# Round by round: what does this nucleotidyltransferase domain want from a two-helix minibinder?

The target is a bacterial nucleotidyltransferase domain-containing protein.

Target sequence: MRKKDREILKSLIKKIRSEFKDFRGSYFFGSRVTGNFKPHSDYDIVLLFDQIERKKKLEICGIIGEIEYKYGIFIDMKILTREEFEYNPFFFEEVTTKGIYYDSKQKDIH

Starting binder: MSEREIREIEREMRRRARIFIRMLERRLKVFAEDDDNDDDDDDDDYELFISELKYLLALFLANMKALRKALGSIDSRRRRRRRRRRR

Folding the sequences together gives this model.
């Protein structure tokens, strides 16, 4: 993952954490993490929360949209509870084994 | 040189348009989701959705205006270069 990509995603996750007290972390996955990507490939992200409703999703779309517009990127996000994330075992296994976890508690995401 | 600059600006305009379309589609999908209909806050969700669309549209239009202005500047330089070659 490029240094610029990491900084963009860190900025996004910090803002999400500041806006939502029930945020439980994120996973970065897909081609940008595995290294098989084109210059304009999507960013694939799972965002985890305790509770999800339409208003929260709309608010997150606004936050994501500002980042997408600012950097000229597209973020393909999944907004899930932990239970929903674990319910699809194939997806859960792929994201947790090949993805990168980040929750903005100042840990490197290498 | 000036043709490369024009091509680069046009490529950026197309890229921004594609991103805007995808952002709009995402918001439409989220708003169209059935939110269990026992929620009387549908008017609040509508106001939030409209507010965000207006903001995104304003950002998109501002970016297109800046790119269009850049194209106009290049066109002015091309006209000046063409006149100088006619000596």
């Amino acid at each position: 993952m490029r240094k610029k990509d990491r900084e963009i995603l860190k900025s996004l996750i910090k803002k999400i954490r500041s806006e939502f007290k029930d945020f439980r972390g994120s996973y970065f996955f897909g081609s940008r993490v595995t290294g098989n990507f084109k210059p304009h490939s999507d960013y694939d992200i799972v965002l985890l929360f305790d509770q999800i409703e339409r208003k929260k999703k709309l608010e997150i779309c606004g936050i994501i949209g500002e980042i997408e517009y600012k950097y000229g990127i597209f973020i393909d996000m999944k907004i899930l509870t932990r239970e929903e994330f674990e319910y699809n075992p194939f997806f859960f296994e792929e994201v947790t084994t090949k993805g990168i976890y980040y929750d903005s508690k100042q840990k490197d995401i290498h | 040189m000036s043709e490369r600059e024009i091509r680069e600006i046009e490529r950026e305009m197309r890229r921004r348009a594609r991103i805007f379309i995808r952002m709009l589609e995402r918001r439409l999908k989220v708003f169209a989701e059935d939110d269990d209909n026992d929620d009387d806050d549908d008017d609040d969700d509508y106001e939030l959705f409209i507010s965000e669309l207006k903001y995104l549209l304003a950002l998109f239009l501002a970016n297109m205006k800046a790119l269009r202005k850049a194209l106009g500047s290049i066109d002015s330089r091309r006209r000046r270069r063409r006149r100088r070659r006619r000596r």

The effect of every mutation below is inferred from how a structure prediction model rates the interface, so structures and outcomes alike are computed and nothing has been measured.

## Helix 2 of the binder, beside the target's Tyr69

The first round puts arginine in place of Leu59. This residue is on the binder's helix 2, where its greasy side chain rests against the target's Tyr69. The predicted binding call for arginine at 59 is a loss, so the baseline stays as it was. The model no longer settles on a trustworthy placement, which means there are no new contacts to read. A plausible reason is that, with these neighbors, a charged side chain replaces the nonpolar contact with Tyr69 poorly.

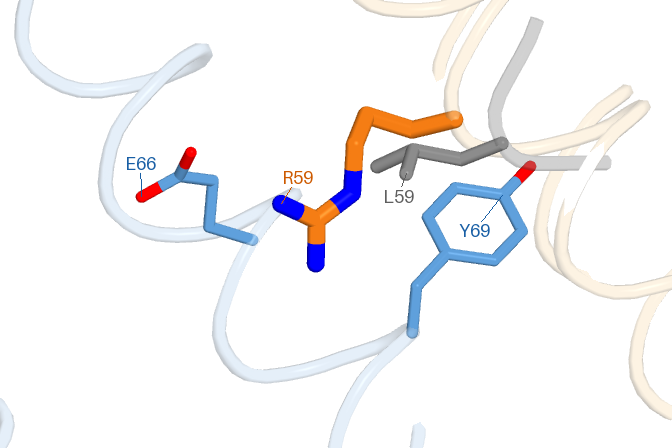
Arginine in place of Leu59 (old side chain gray, new one orange), with the target's Glu66 and Tyr69 in blue. Each close-up shows one of several predicted models, with close polar atoms joined by dashes; the description keeps to bonds found in a majority of the models.

The next round stays on helix 2 with three mutations at once: valine in place of Leu48, asparagine in place of Leu59 and aspartate in place of Asn63. In the baseline, Leu48 sits against the target's Leu58, Leu59 covers the target's Tyr69, and Asn63 only grazes that same tyrosine. All told, the triple variant is predicted to bind the target more weakly, and the baseline is kept. Again the model gives no placement worth interpreting. Two of the three changes shrink or remove greasy surface, which probably hurts, but the round can't say which mutation matters most.

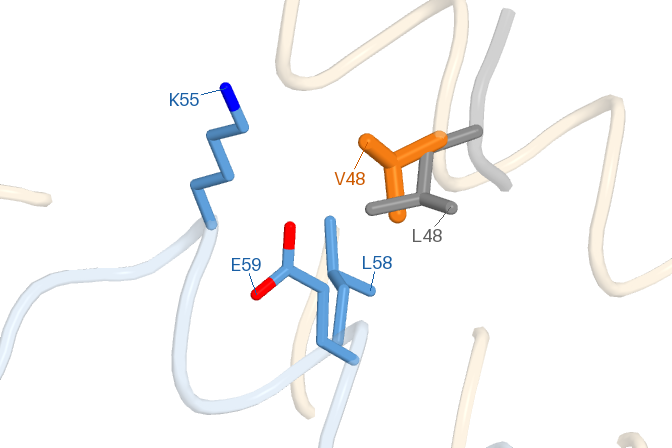
Valine in place of Leu48, with the target's Lys55, Leu58 and Glu59.

## Helix 1 near the target's Phe74, and the far end of helix 2

Now four mutations arrive together: tyrosine in place of Ile19, lysine in place of Arg22, tryptophan in place of Glu52 and methionine in place of Phe60. On helix 1, Ile19 rests against the target's Ile73, while Arg22 forms a salt bridge with the target's Asp42 and lies along its Phe74. On helix 2, Glu52 has marginal contact with the target's Leu58, Glu59 and Gly62, and Phe60 just reaches Tyr69. With all four in place, the binder appears, in the model, to bind the target less tightly. The baseline doesn't move. The predicted pose is too uncertain to show what the new side chains do. Lysine keeps the positive charge at 22, so loss of charge there can't be the explanation, and nothing separates the other three.

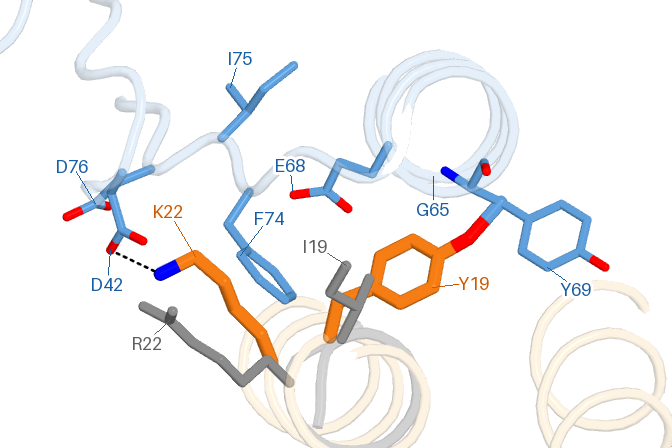
Tyrosine in place of Ile19 and lysine in place of Arg22, with the target's Asp42, Gly65, Glu68, Tyr69, Phe74, Ile75 and Asp76.

The following round goes to the arginine-rich end of the binder, with leucine in place of Arg84. Arg84 has no lasting contact with the target. With leucine there, binding is predicted to hold steady, and the baseline is unchanged. Leu84 doesn't touch the target either, which fits a position outside the interface.

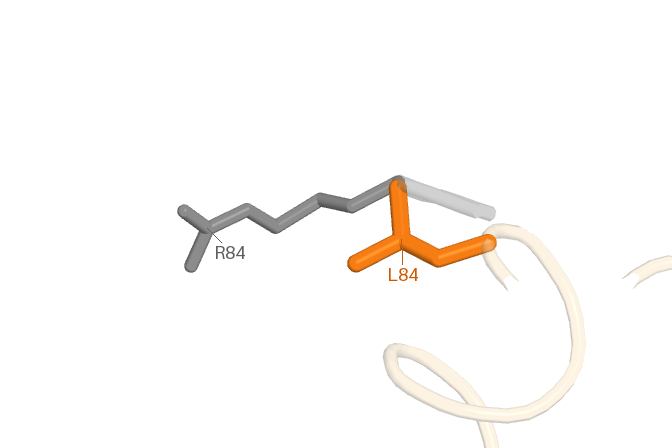
Leucine in place of Arg84, with the old binder laid onto the new pose; no target residue is close enough to be drawn.

Back to position 63, this time alone: glutamine in place of Asn63. The asparagine sits late in helix 2 and makes only slight contact with the target's Tyr69. Under this single mutation, the interface with the target is expected to become stronger, and Gln63 joins the baseline. The listed contact is just as slight as before, so the contacts don't really explain the gain. Glutamine is the longer of the two and still uncharged, which may give it a little more reach toward the tyrosine.

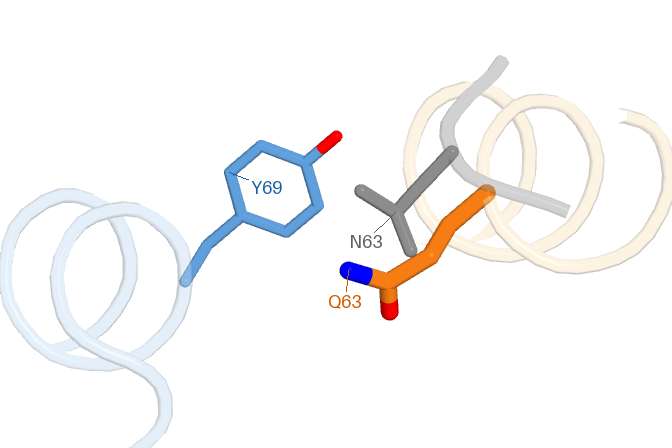
Glutamine in place of Asn63, with the target's Tyr69.

## Along helix 1, from the target's His40 to its Arg54

This round changes four helix 1 residues: tyrosine in place of Arg15, lysine in place of Arg22, threonine in place of Val30 and phenylalanine in place of Glu33. Arg15 lies against the target's His40 and hydrogen-bonds to the backbone of its Gly72. Arg22 has its salt bridge with Asp42 and its contact with Phe74. Val30 is tucked against the target's Lys57 and Leu58, and Glu33 pairs with Lys57 through a salt bridge, while its backbone bonds to Arg54. The predicted binding call for this set against the target is a loss, and the baseline carries on without it. No dependable pose comes back. Phenylalanine can't keep a salt bridge with Lys57, and threonine is more polar than valine beside Leu58. Either could contribute, but the four aren't separated.

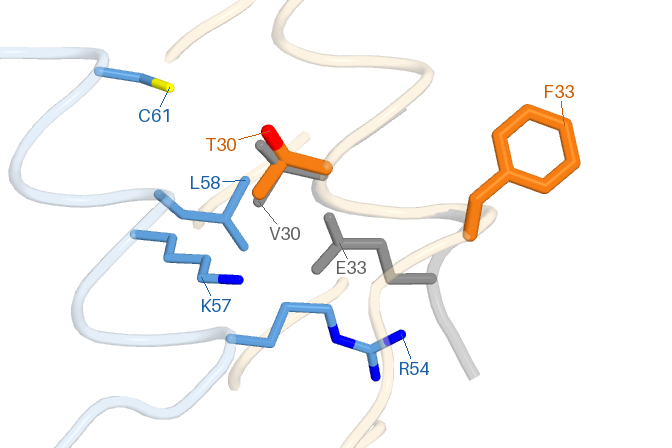
Threonine in place of Val30 and phenylalanine in place of Glu33, with the target's Arg54, Lys57, Leu58 and Cys61.

Next, one of those four is tried by itself: tyrosine in place of Arg15, the residue touching the target's His40 and the backbone of Gly72. All told, the Tyr15 variant is predicted to bind the target no differently, so the baseline stands. Tyr15 still lies against His40, adds contact with Gly72 and keeps a hydrogen bond to the Gly72 backbone. Tyrosine is both aromatic and able to hydrogen-bond, so it can plausibly do the arginine's job here.

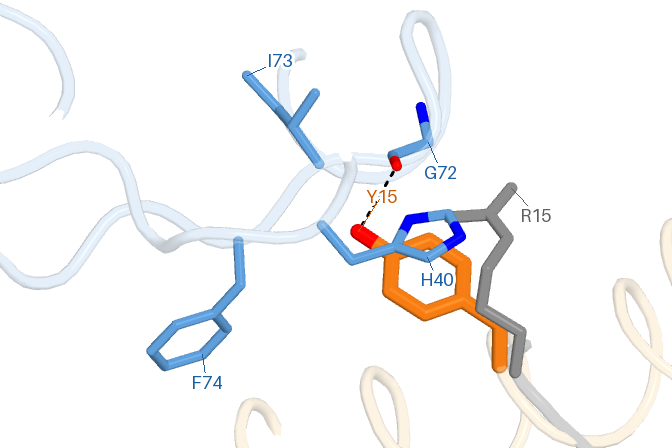
Tyrosine in place of Arg15, with the target's His40, Gly72, Ile73 and Phe74.

Two mutations follow near the end of helix 1: tyrosine in place of Phe31 and proline in place of Asp36. The backbone of Phe31 hydrogen-bonds to the target's Arg54. Asp36 is in the loop between the helices and has no stable contact with the target. With this pair, the binder appears, by prediction, to bind the target just as tightly. The baseline remains. Tyr31 keeps the backbone bond, and its side chain now rests against Arg54, while Pro36 still touches nothing on the target. Tyrosine is phenylalanine plus a hydroxyl, so a small effect is no surprise.

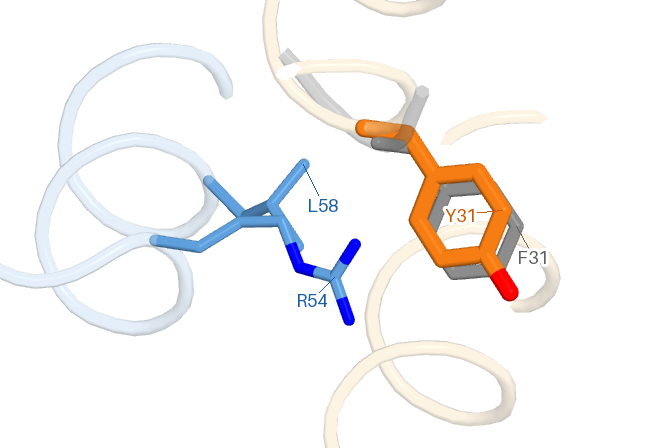
Tyrosine in place of Phe31, with the target's Arg54 and Leu58.

Position 30 returns with a different residue: isoleucine in place of Val30, together with asparagine in place of Arg87. Val30 sits against the target's Lys57 and Leu58, and Arg87, at the very end of the chain, has no steady contact with the target. With the two together, binding is predicted to improve, and both go into the baseline. Ile30 keeps the valine's contacts and adds the target's Arg54, though the binder's Asp45 loses its touch on Leu58. Asn87 is as free of the target as the arginine was. The extra bulk of isoleucine is the likelier source of the gain, but the round doesn't isolate it.

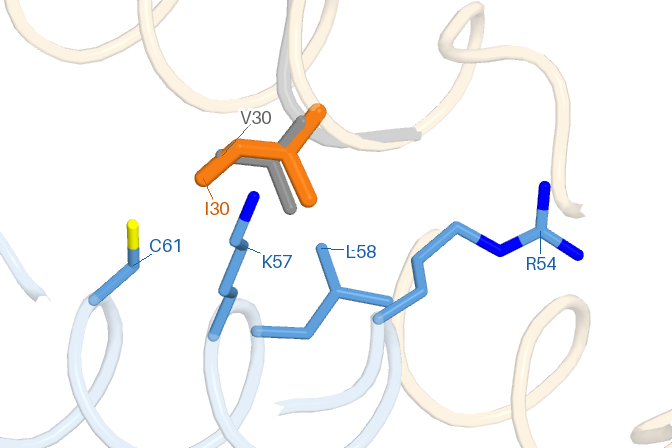
Isoleucine in place of Val30, with the target's Arg54, Lys57, Leu58 and Cys61.

## The middle of helix 1, between the target's Glu68 and Phe74

This round combines tyrosine in place of Arg15, arginine in place of Met23 and leucine in place of Arg84. The first and last are familiar: Arg15 touches His40 and the Gly72 backbone, and Arg84 touches nothing on the target. Met23, on helix 1, nestles against the target's Gly65, Glu68 and Phe74. Under this trio, the interface with the target is predicted to become weaker, and the baseline is retained. Arg23 gains a salt bridge with Glu68 but gives up Gly65. Tyr15 keeps only His40, and the binder's Ile19 trades Gly72 and Ile73 for Phe74. Since tyrosine at 15 and leucine at 84 each look neutral alone, suspicion falls on arginine at 23 in this setting, or on the combination.

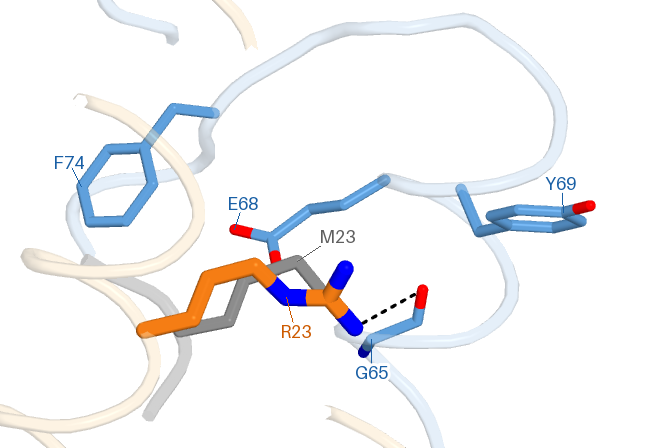
Arginine in place of Met23, with the target's Gly65, Glu68, Tyr69 and Phe74.

Tyrosine in place of Arg15 and arginine in place of Met23 come back, now with glutamine in place of Arg26 and arginine in place of Leu59. Arg26, also on helix 1, has a salt bridge with the target's Glu68, a hydrogen bond to the backbone of Ile75, and contact with Cys61, Phe74 and Met77. Leu59 still covers the target's Tyr69. The predicted binding call for this foursome is a gain, and all four enter the baseline. Arg23 now pairs with Glu68 and hydrogen-bonds to both Tyr69 and the backbone of Ile73. Gln26 keeps its bond to the Ile75 backbone, the binder's Arg27 picks up a salt bridge with Glu68, and Arg59 lies against Tyr69. Perhaps Glu68 is so well served by Arg23 and Arg27 that position 26 can do without a charge. The credit belongs to the set, not to any one member.

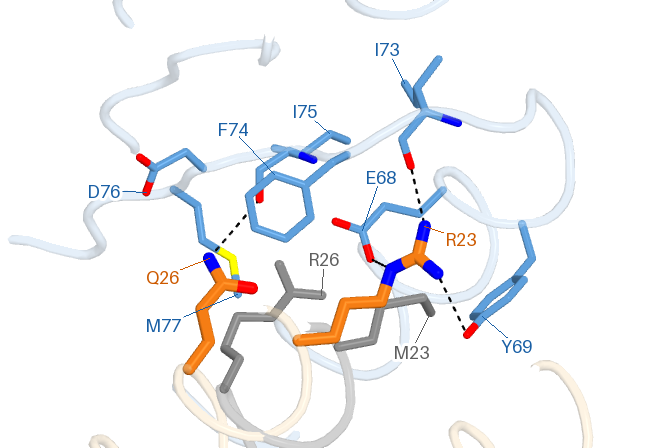
Glutamine in place of Arg26 and arginine in place of Met23, with the target's Glu68, Tyr69, Ile73, Phe74, Ile75, Asp76 and Met77.

One helix 1 residue changes next: arginine in place of Ile19, which in the current baseline rests against the target's Phe74. All told, the Arg19 variant is predicted to bind the target much more weakly, so isoleucine stays in the baseline. The model can't place the complex with any assurance. The likely cost is swapping a greasy side chain for a charged one beside Phe74.

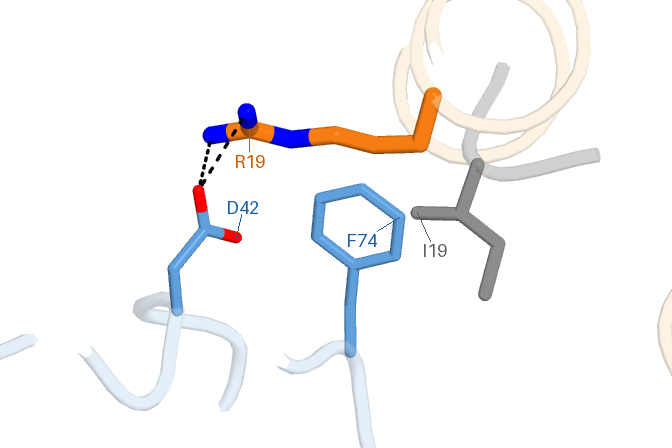
Arginine in place of Ile19, with the target's Asp42 and Phe74.

Three more helix 1 mutations come as a group: asparagine in place of Arg16, phenylalanine in place of Arg22 and lysine in place of Gln26. Arg16 only brushes the target's Gly72. Arg22 holds its salt bridge with Asp42 and its contact with Phe74, and Gln26 touches Phe74 and bonds to the Ile75 backbone. With the three combined, the binder appears, in the prediction, to bind the target far less tightly, and the baseline holds its place. Phe22 still meets Phe74 but has no charge to offer Asp42. Lys26 finds a salt bridge with the target's Asp76 and rests against Met77, yet the Ile75 bond is gone, as is the salt bridge between the binder's Arg27 and Glu68. Losing the charge pair with Asp42 is a reasonable suspect, though not an isolated one.

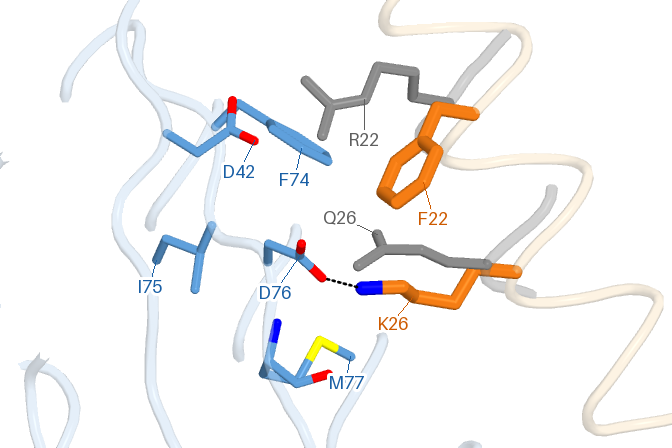
Lysine in place of Gln26 and phenylalanine in place of Arg22, with the target's Asp42, Phe74, Ile75, Asp76 and Met77.

## Helix 2 over the target's Leu58 and Cys61, and the neighboring loop

Here the set is proline in place of Asp36 in the loop, leucine in place of Phe49 and valine in place of Glu52, the last two on helix 2. Asp36 is clear of the target, Phe49 rests against the target's Leu58, and Glu52 lies against its Cys61. With this set, binding is predicted to improve, and the baseline takes on all three. Leu49 keeps the Leu58 contact, and Val52 lightly meets Leu58, Cys61 and Gly62. Nearby, the binder's Tyr15 gains a hydrogen bond to His40, and its Ile30 exchanges Leu58 for Cys61. An uncharged side chain at 52 seems better suited to this largely nonpolar patch, but the three mutations share the result.

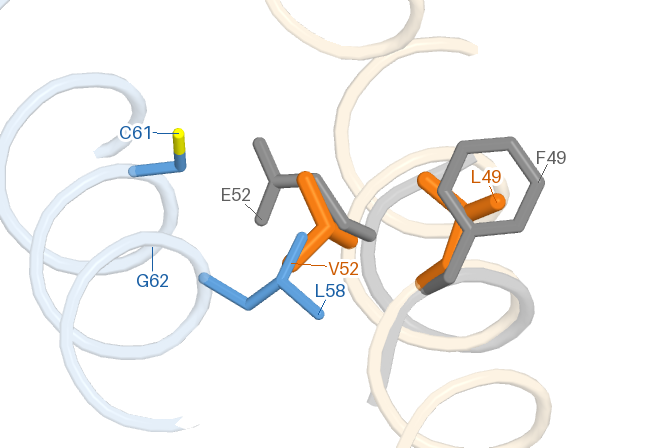
Valine in place of Glu52 and leucine in place of Phe49, with the target's Leu58, Cys61 and Gly62.

A residue that doesn't face the target comes next: arginine in place of Glu25, on helix 1. Glu25 has no steady contact with the target. Under this mutation, the interface with the target is predicted to become much weaker, and the baseline keeps its glutamate. Arg25 makes no contact either. The binder's Ile30 lets go of the target's Met77 and its Gln63 loses Tyr69, but those small shifts don't account for so large a drop. One guess is that another positive charge on an arginine-rich helix troubles the binder itself.

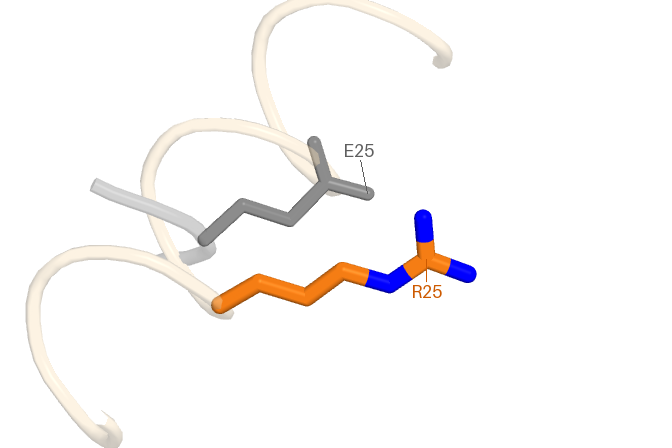
Arginine in place of Glu25; no target residue is close enough to be drawn.

Tyrosine in place of Phe31 gets a round of its own. In this baseline, Phe31 has its backbone bond to the target's Arg54 and also rests its ring against Arg54 and Leu58. The predicted binding call for tyrosine at 31 is no change, and the baseline stays put. Tyr31 keeps the backbone bond and the Arg54 contact but drops Leu58. Both residues are aromatic and close in size, which probably explains why the swap is tolerated.

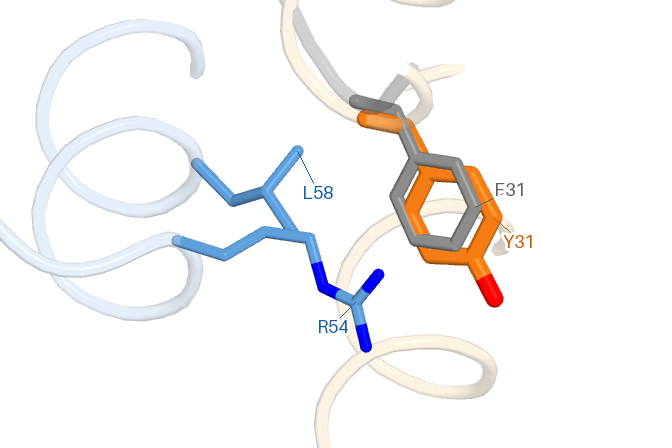
Tyrosine in place of Phe31, with the target's Arg54 and Leu58.

## Phe60, Ile19 and the two ends of the interface

Methionine in place of Phe60 is now tested alone. Phe60 is on helix 2 and has only fringe contact with the target's Tyr69. All told, the Met60 variant is predicted to bind the target much more weakly, so the phenylalanine remains in the baseline. No reliable pose is available. So slight a contact doesn't explain so large a loss. Perhaps the aromatic ring matters more inside the binder than against the target.

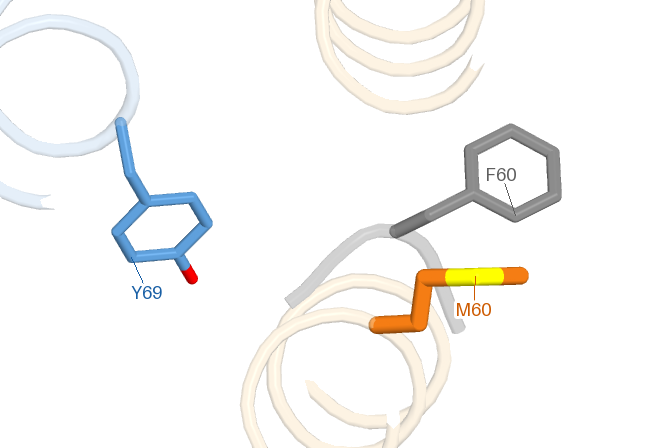
Methionine in place of Phe60, with the target's Tyr69.

Arginine in place of Ile19 returns, paired with alanine in place of Asn37. Ile19 rests against the target's Phe74, and Asn37, in the loop, has no stable contact with the target. With the pair, the binder appears, by prediction, to bind the target far less tightly, and the baseline is untouched. This time there is a pose to read, and it has shifted. Arg19 forms a salt bridge with Asp42 and still meets Phe74, but the binder's Arg22 loses Phe74 and its Tyr15 loses the bond to His40. Asp42 already has a partner in Arg22, so a second arginine probably adds little there.

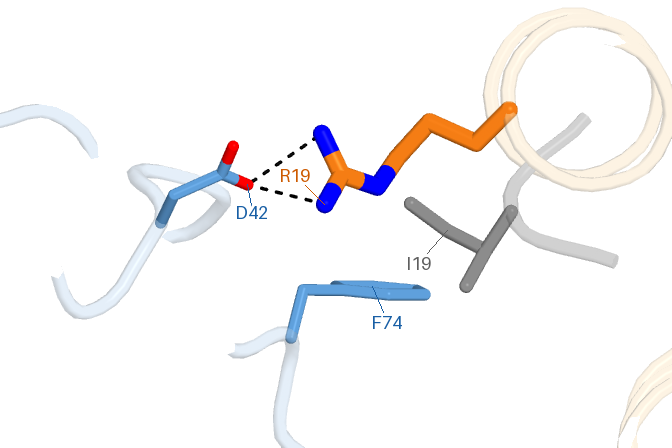
Arginine in place of Ile19, with the target's Asp42 and Phe74.

The last round makes four mutations: histidine in place of Arg16, leucine in place of Phe31, glutamate in place of Asp42 and phenylalanine in place of Leu48. Arg16 grazes the target's Gly72, and Phe31 holds Arg54 and Leu58. The binder's own Asp42, at the start of helix 2, forms a salt bridge with the target's Arg54, and Leu48 sits against the target's Lys55 and Leu58. With these four, binding is predicted to weaken severely, and the baseline stands as the final design. The pose is too uncertain to interpret. Leucine removes the aromatic ring at 31, and phenylalanine is bulkier than leucine at 48, but glutamate keeps the charge at 42. The blame can't be divided.

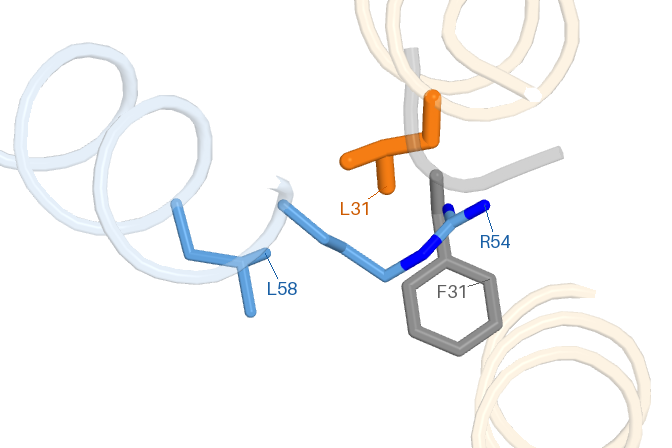
Leucine in place of Phe31, with the target's Arg54 and Leu58.

## The final design, and what this target wants

The overall best is the baseline that gained proline at 36, leucine at 49 and valine at 52. It is predicted to bind much more strongly than the starting binder.

Final binder: MSEREIREIEREMRYRARIFIRRLEQRLKIFAEDDPNDDDDDDDDYELLISVLKYLLARFLAQMKALRKALGSIDSRRRRRRRRRRN

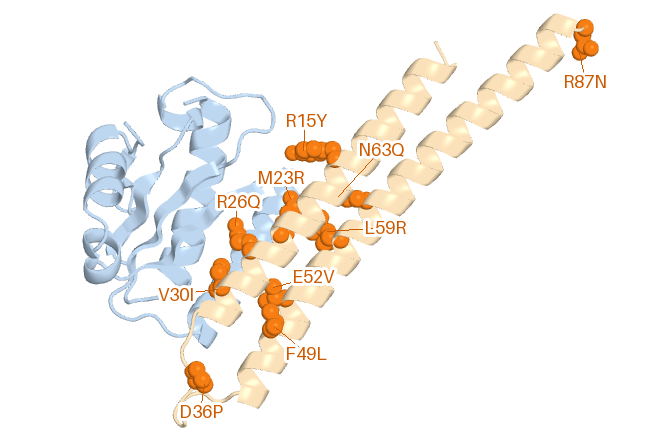
The whole final complex, target pale blue and binder pale orange, with the side chains that differ from the start as orange spheres.

On helix 1, the predictions favor a greasy, aliphatic residue at position 19, beside the target's Phe74. Arginine there looks very costly both times, even when it finds Asp42, and tyrosine appears only in a losing group. Position 22 is best left as arginine, which pairs with Asp42 and covers Phe74. Its replacements, lysine and phenylalanine, appear only in losing groups, so that advice is softer.

The target's Glu68 calls for positive charge, supplied in the final design by Arg23 and Arg27. Arginine at 23 lost in one combination and won in another with glutamine at 26 and arginine at 59, so treat those positions as a unit. Arginine at 59 also lost when tried alone on the starting design. At 15, arginine and tyrosine look interchangeable by themselves.

Toward the target's Arg54, Lys57 and Leu58, the predictions favor isoleucine at 30, an aromatic residue at 31, and acids at 33, 42 and 45. Phenylalanine and tyrosine are equivalent at 31. The acids make sensible charge pairs with Arg54 and Lys57, but they were barely probed. On helix 2, leucines at 48 and 49 and a small nonpolar residue at 52 suit the patch around Leu58 and Cys61, with the evidence again coming from grouped mutations.

By the target's Tyr69, glutamine at 63 is the clearest single gain. Keep phenylalanine at 60 and glutamate at 25 as well: each looks important in the predictions, for reasons the contacts with the target don't show. The main things to avoid are charge at 19, extra positive charge at 25, and judging a mutation at 23 or 59 without its neighbors.